# Fitting a minibinder to the helical face of KhpA

How does a small protein cover a greasy patch that has positive charge along its edge? That was the problem posed by this site on KhpA, a bacterial RNA-binding protein. Its helices presented leucine, isoleucine, valine and alanine, with arginines close by. Nonpolar side chains like these favor burial away from water, while arginines generally need water or a polar partner, so a binder had to accommodate both.

The target sequence was: MEQDQNLLEAILRAIVTYPEQVEVSRHVDEMGVLLSVKLGEGDAGIVIGKDGRAIKAIRAVMNLVGRRNKARISVRLDVPDLPRSVRPELIGL

The starting design, a 75-residue minibinder, was: SENERIDDEVAGMAAFAIFLIEENPDKLEKLRGALRTIMELITEFAGQLPTVSRRTRRLIGKASDLYYLFVILPQ

Folding the sequences together gives this model.
């Protein structure tokens, strides 16, 4: 059950500047699993990566975890201070 | 198709394993469990495909080589 959350946390904490500020909240409903992510200052850019490449890769990992577990897994970045040019799909909106 | 979506996701996972290993050499011990899970998923879902695209095979090969050389062998 927490395998998806633990995997995401391990990845995020390894790549960000403030691993101690990484918080992943797990919410389950009839649609599937939502992993909502809070990050330290400046870490959203690292997690999104150039052209969204890093967050797209993280979502690919989580999608395959979901396929194994017969669950839909969504990742949302809960980051209030992003530039307006950041496309909503990159943060999970 | 579903097979194309799985192929694309496996390619993305392989590319991400490469990225994690190349960009975080000082953190590989902390990433060992995550990388093991990623490599297991690659193997599982690539094995379910009737055909794996040439691009995805190439990425899997590189990810596997880096994983063995930098994560497994130093053990």
């Amino acid at each position: 059950m927490e395998q998806d959350q633990n995997l995401l946390e391990a990845i995020l904490r390894a790549i960000v500047t403030y691993p101690e500020q990484v918080e992943v909240s797990r919410h389950v409903d009839e649609m599937g699993v939502l992993l909502s992510v809070k990050l330290g200052e400046g870490d959203a850019g690292i997690v999104i990566g150039k052209d969204g490449r890093a967050i797209k890769a993280i979502r690919a990992v989580m999608n395959l975890v979901g396929r194994r577990n017969k669950a839909r897994i969504s990742v949302r970045l809960d980051v209030p201070d992003l530039p307006r040019s950041v496309r909503p799909e990159l943060i999970g909106l | 198709s579903e097979n194309e979506r799985i192929d694309d996701e496996v390619a993305g996972m392989a590319a991400f394993a490469i990225f994690l290993i190349e960009e975080n050499p000082d953190k590989l011990e902390k990433l060992r469990g995550a990388l093991r899970t990623i490599m297991e998923l690659i193997t599982e879902f690539a094995g379910q495909l009737p055909t794996v695209s040439r691009r995805t095979r190439r990425l899997i090969g590189k990810a596997s080589d880096l994983y063995y050389l930098f994560v497994i062998l130093p053990q």

The structures here were predictions, and every change in binding was computed from them rather than measured.

In the starting model, binder helix 1 laid M13 and F16 around target V61, while its E2 and E9 formed salt bridges with target R67. Binder K27, in the following loop, met target A14. Helix 2 then ran back across the site, contributing L31, T37, I38, L41, E44 and F45. This design served as the current lead when the trials began.

## Trial 1: L41D

Replacing binder L41 with aspartate was predicted to diminish binding sharply. The leucine, on helix 2, had rested against target V65 and R68. With aspartate, the binder could not be placed reliably, so there were no new contacts to read. An acid near an arginine might have looked attractive, but the likely difficulty was the cost of burying a short, charged side chain beside a valine. Leucine stayed.

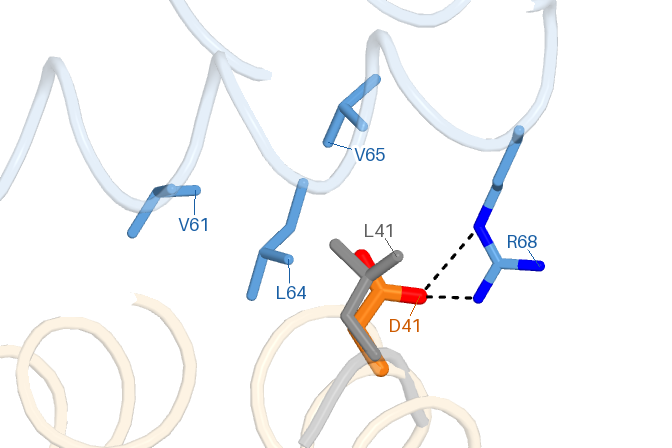
L41D is shown with target V61, L64, V65 and R68, with the old side chain in gray, the new one in orange and target residues in blue. The close-ups each come from a single predicted structure, whose polar contacts are dashed; the discussion ignores those that don't recur across predictions.

## Trial 2: K27Q

In the binder's loop, K27Q was predicted to be neutral. Lysine had leaned on target A14 and hydrogen-bonded to its backbone. Glutamine kept the packing without the hydrogen bond, and elsewhere binder I6 lost touch with target R67. That hydrogen bond apparently contributed little, and the current lead was unchanged.

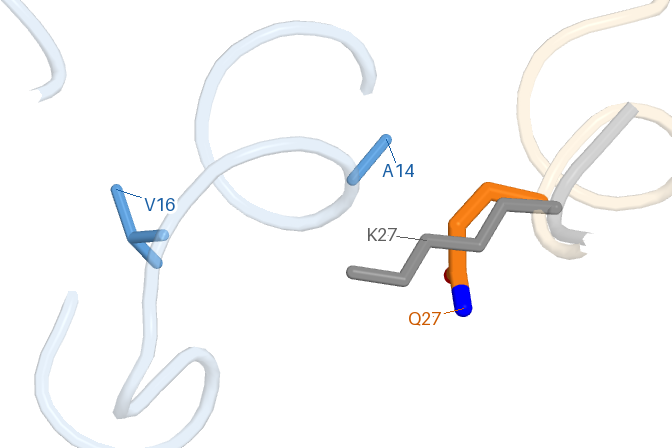
K27Q is shown beside target A14 and V16.

## Trial 3: N24W

The loop replacement N24W brought neither a predicted gain nor a loss. Asparagine had only grazed target A14 and I15, whereas tryptophan lay against target I15 and I46. The large ring thus found more nonpolar surface, but the added contact did not translate into a better design, and it was not carried forward.

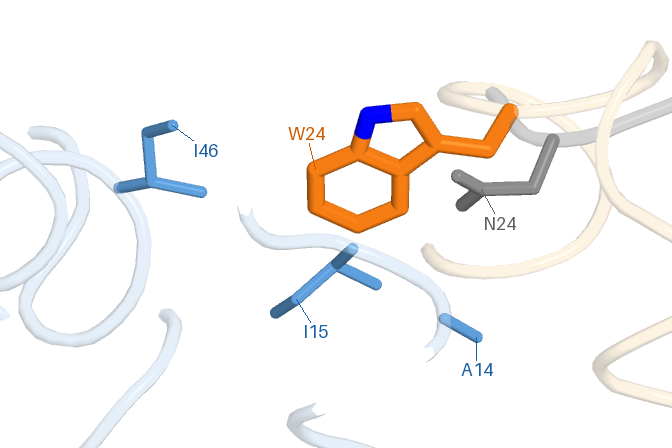
N24W is shown with target A14, I15 and I46.

## Trial 4: T37F

On helix 2, T37F was predicted to be tolerated, with no advantage. Threonine had touched target L7. Phenylalanine kept that contact and reached target Q3, V65 and R68, while binder K30 gained a hydrogen bond to the backbone of target R13. The contacts did not explain why this broader footprint earned nothing. Threonine remained.

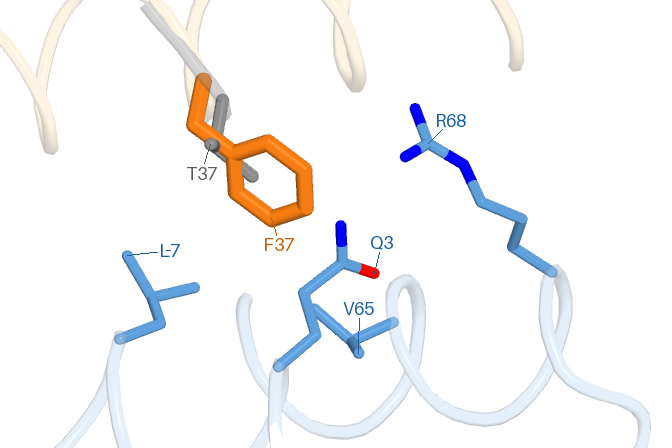
T37F appears among target Q3, L7, V65 and R68.

## Trial 5: E44W

Exchanging E44 on helix 2 for tryptophan left predicted binding about the same. Glutamate had formed a salt bridge with target R68, and tryptophan found no lasting partner. Exposed salt bridges often yield little because water already solvates both charges well, which may have been the case here. The current lead kept its glutamate.

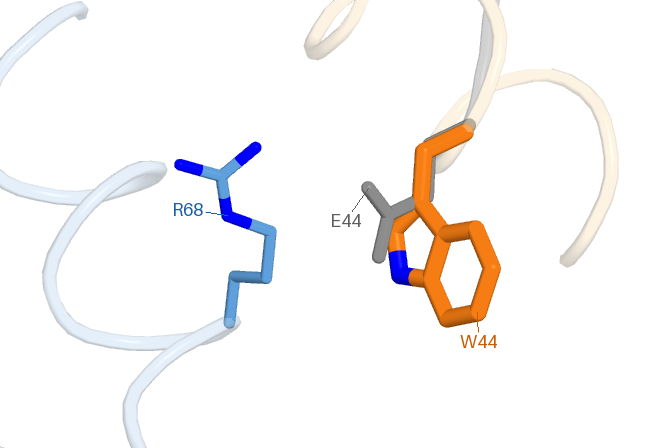
E44W is shown next to target R68.

## Trial 6: F16L

On helix 1, F16L was predicted to boost binding. Phenylalanine had sat against target I11, A57, I58 and V61, and leucine retained all but V61. Elsewhere, binder F19 picked up target I91. Binder I6 lost its contact with target R67, E9 lost its salt bridge to that arginine, and F45 came away from target R68.

The smaller, branched side chain may have let the helix settle differently, although the contacts alone did not account for the improvement. The L16 variant became the current lead.

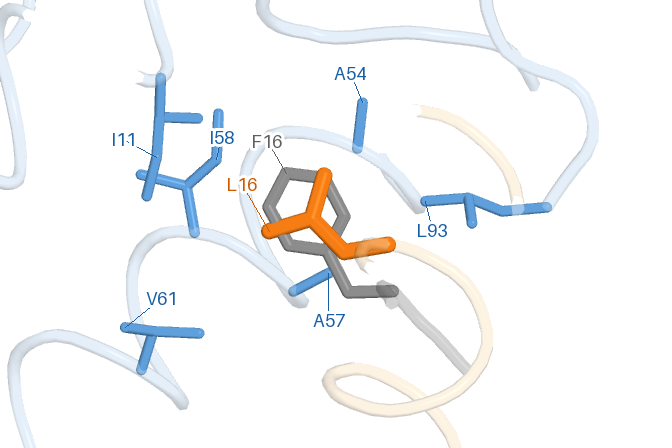
F16L is shown with target I11, A54, A57, I58, V61 and L93.

## Trial 7: A34W

A34W, on helix 2, produced a large predicted loss. Alanine had made only glancing contact with target L7, A10 and I11, while tryptophan pressed against target N6, L7 and A10. Binder I6 and E9 regained their interactions with target R67, and E9 also packed against target N63. However, binder I38 lost target V61, L41 lost target L64, and F19 lost target I91.

A plausible reading was that the bulky ring acted as a wedge, lifting helix 2 off the central nonpolar patch. Alanine was retained.

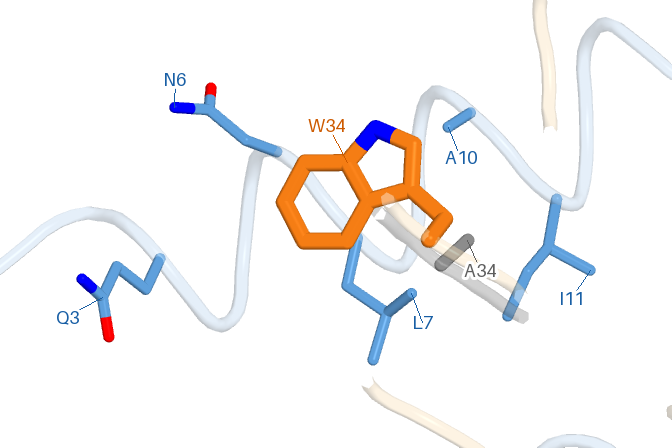
A34W is shown with target Q3, N6, L7, A10 and I11.

## Trial 8: N24F

Back in the loop, N24F was predicted to be beneficial. Asparagine had merely brushed target A14, and phenylalanine settled on target I15. Binder I6 and E9 recovered their interactions with target R67, and E9 shifted its packing from target A60 to N63. Binder F19 and L41 lost contact with target I91 and L64, respectively.

Covering an isoleucine with a nonpolar ring probably helped. Yet tryptophan had reached the same residue without benefit, so either ring size or the intervening F16L may have mattered too. F24 joined L16 in the current lead.

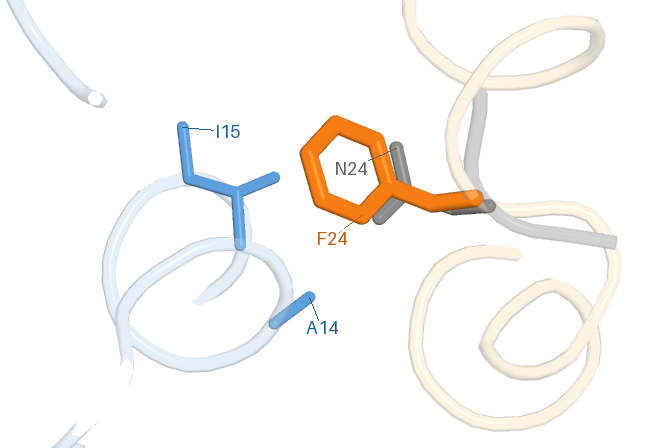
N24F is shown near target A14 and I15, with the old binder laid onto the new pose.

## Trial 9: F24Y

At the same loop position, F24Y was predicted to be neutral. Tyrosine rested on target I15 just as phenylalanine had. The shared six-membered ring seemed to be the useful part, with the hydroxyl neither adding nor costing much. Phenylalanine stayed in place.

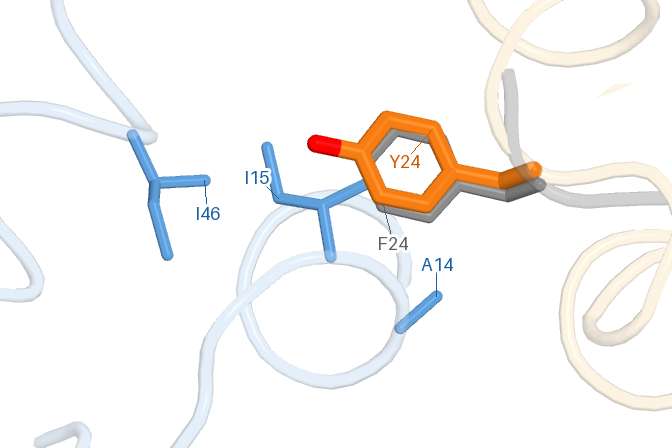
F24Y appears alongside target A14, I15 and I46.

## Trial 10: M13A

Shortening M13 on helix 1 to alanine gave a predicted gain. Methionine had lain across target V61 and L64, whereas alanine scarcely reached target A60, V61 and L64. Meanwhile, binder L41 gained contact with target L64 and V65, and binder E9 lost its hydrogen bond to target N63.

Why would removing nonpolar contact help? Methionine may have occupied room that the binder needed to seat helix 2 closely. A13 was carried forward with L16 and F24 as the current lead.

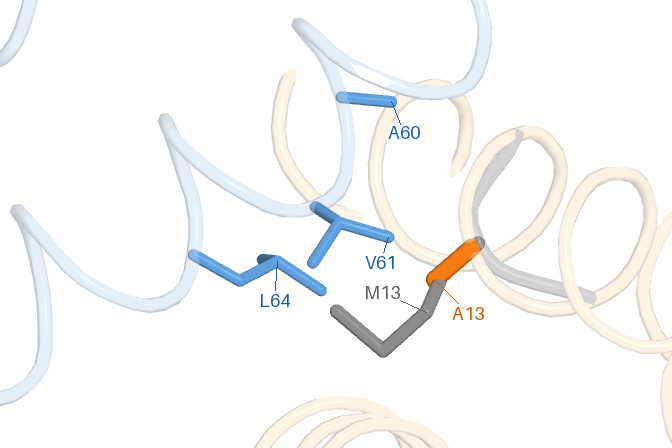
M13A is shown facing target A60, V61 and L64.

## Trial 11: E40H

The helix 2 replacement E40H made no appreciable difference to predicted binding. Glutamate and histidine both sat at the very edge of contact with target R68. The negative charge at this peripheral position seemed to do little, and the replacement was not adopted.

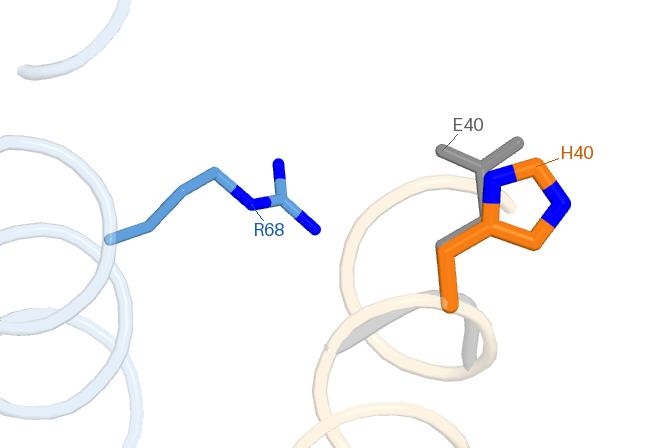
E40H is shown near target R68.

## Trial 12: L16F

Restoring phenylalanine on helix 1 with L16F was predicted to be neutral. In the current lead, leucine touched target A57, I58 and V61, and phenylalanine added target I11. Binder V10 gained contact with target L64, while binder F19 lost its contact with target A54.

Leucine's earlier advantage therefore appeared to depend on its surroundings. Perhaps A13 had made room for the ring, but position 24 had also changed, so the cause was not isolated. Leucine was kept.

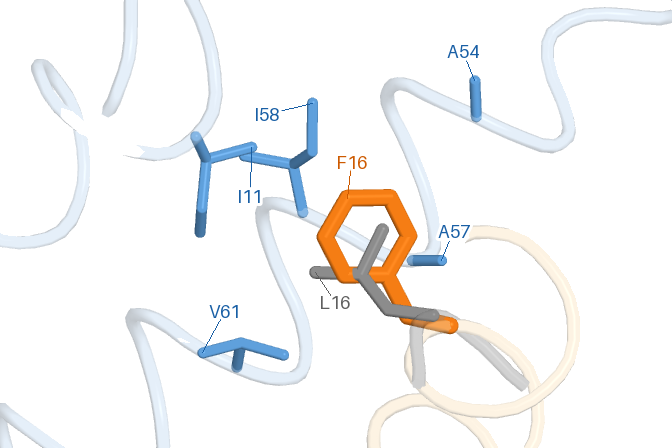
L16F is shown with target I11, A54, A57, I58 and V61.

## Trial 13: F19M

Further along helix 1, F19M was predicted to be tolerated without improving the design. Both side chains lay against target A54. A flexible nonpolar chain apparently covered that small methyl group as well as an aromatic ring did. The current lead retained F19.

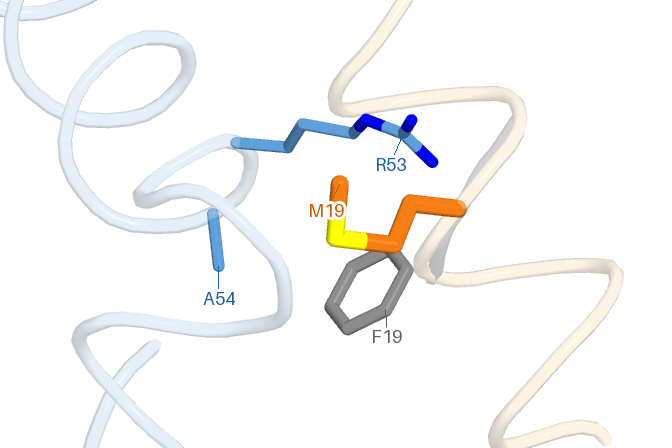
F19M is shown beside target R53 and A54.

## Trial 14: L31M

Predicted binding held steady with L31M on helix 2. Methionine took over leucine's contact with target A14, although binder F19 slipped away from target A54. The similarly sized nonpolar side chains seemed interchangeable here, and leucine remained.

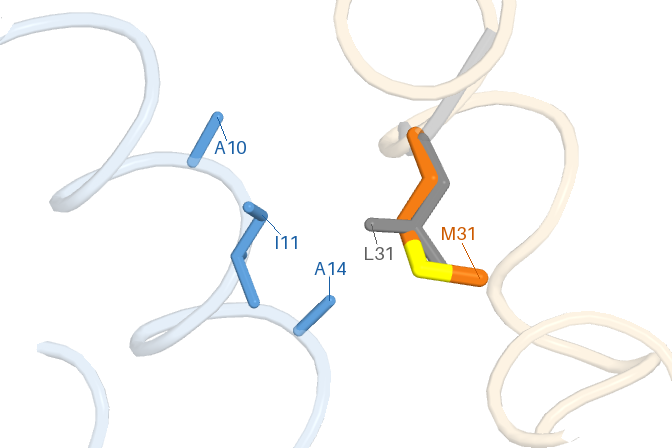
L31M is shown with target A10, I11 and A14.

## Trial 15: L41Q

On helix 2, L41Q was predicted to be tolerated, ranking about level with the current lead. Leucine had contacted target L64, V65 and R68, and glutamine kept L64 and V65.

This position could therefore accept a polar residue. The contrast with aspartate suggested that charge, shorter reach or both had caused the earlier loss, though the two replacements were made in different backgrounds. L41 stayed.

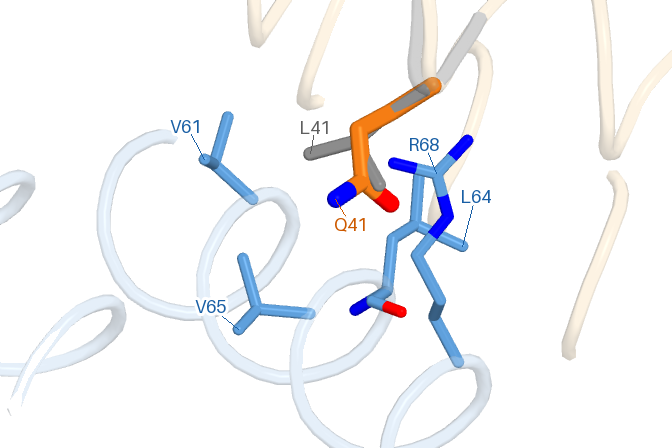
L41Q appears among target V61, L64, V65 and R68.

## Trial 16: F70D

On helix 3, F70D was predicted to be neutral. Neither side chain made a persistent contact with the target, which probably explained why so drastic a chemical change mattered so little. Its effect on the binder's own stability was a separate question. The replacement was not kept.

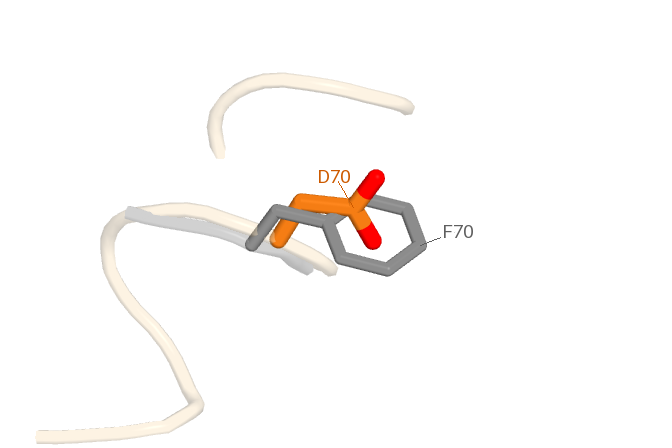
F70D is shown with no target residue close enough to be drawn.

## The resulting design

The best design overall came from trial 10 and combined M13A, F16L and N24F. It had a confidently modelled interface and a large predicted gain in binding over the start.

Its sequence was: SENERIDDEVAGAAALAIFLIEEFPDKLEKLRGALRTIMELITEFAGQLPTVSRRTRRLIGKASDLYYLFVILPQ

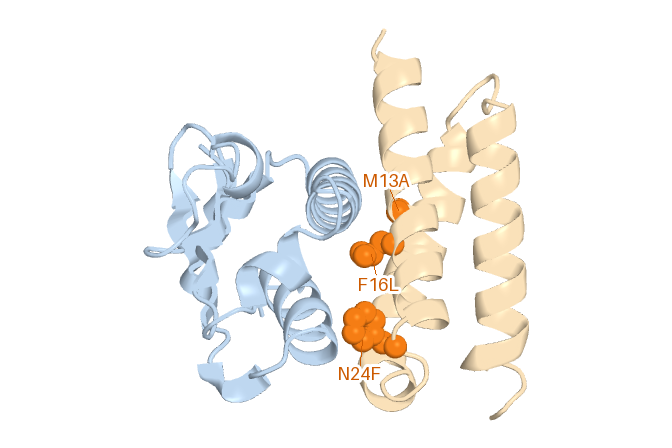
The whole final complex is shown with the target in pale blue, the binder in pale orange and the side chains from M13A, F16L and N24F as orange spheres.

## What KhpA wanted from a binder

The predictions favored a closely seated, largely nonpolar interface. Binder L16 covered target A57, I58 and V61, while binder I38, L41 and F45 covered the stretch from target V61 to R68. Position 16 suited leucine, with phenylalanine equally acceptable in the final background. Position 41 accepted leucine or uncharged glutamine. Alanine was preferred over methionine at position 13 and over tryptophan at 34, probably because it left room for neighboring residues to pack.

Around that center, the predictions favored phenylalanine or tyrosine at binder position 24, against target I15. Nonpolar residues at binder positions 19 and 31 covered target A54 and A14, and methionine served equally well at either. Binder E2 and E9 paired with target R67, although neither was varied, while the salt bridge from binder E44 to target R68 appeared dispensable.

The replacements to avoid were aspartate at position 41 and tryptophan at position 34. More broadly, extra contact did not reliably improve predicted binding, and the favored side chains seemed to be those that covered their own patch while letting the rest of the binder sit close.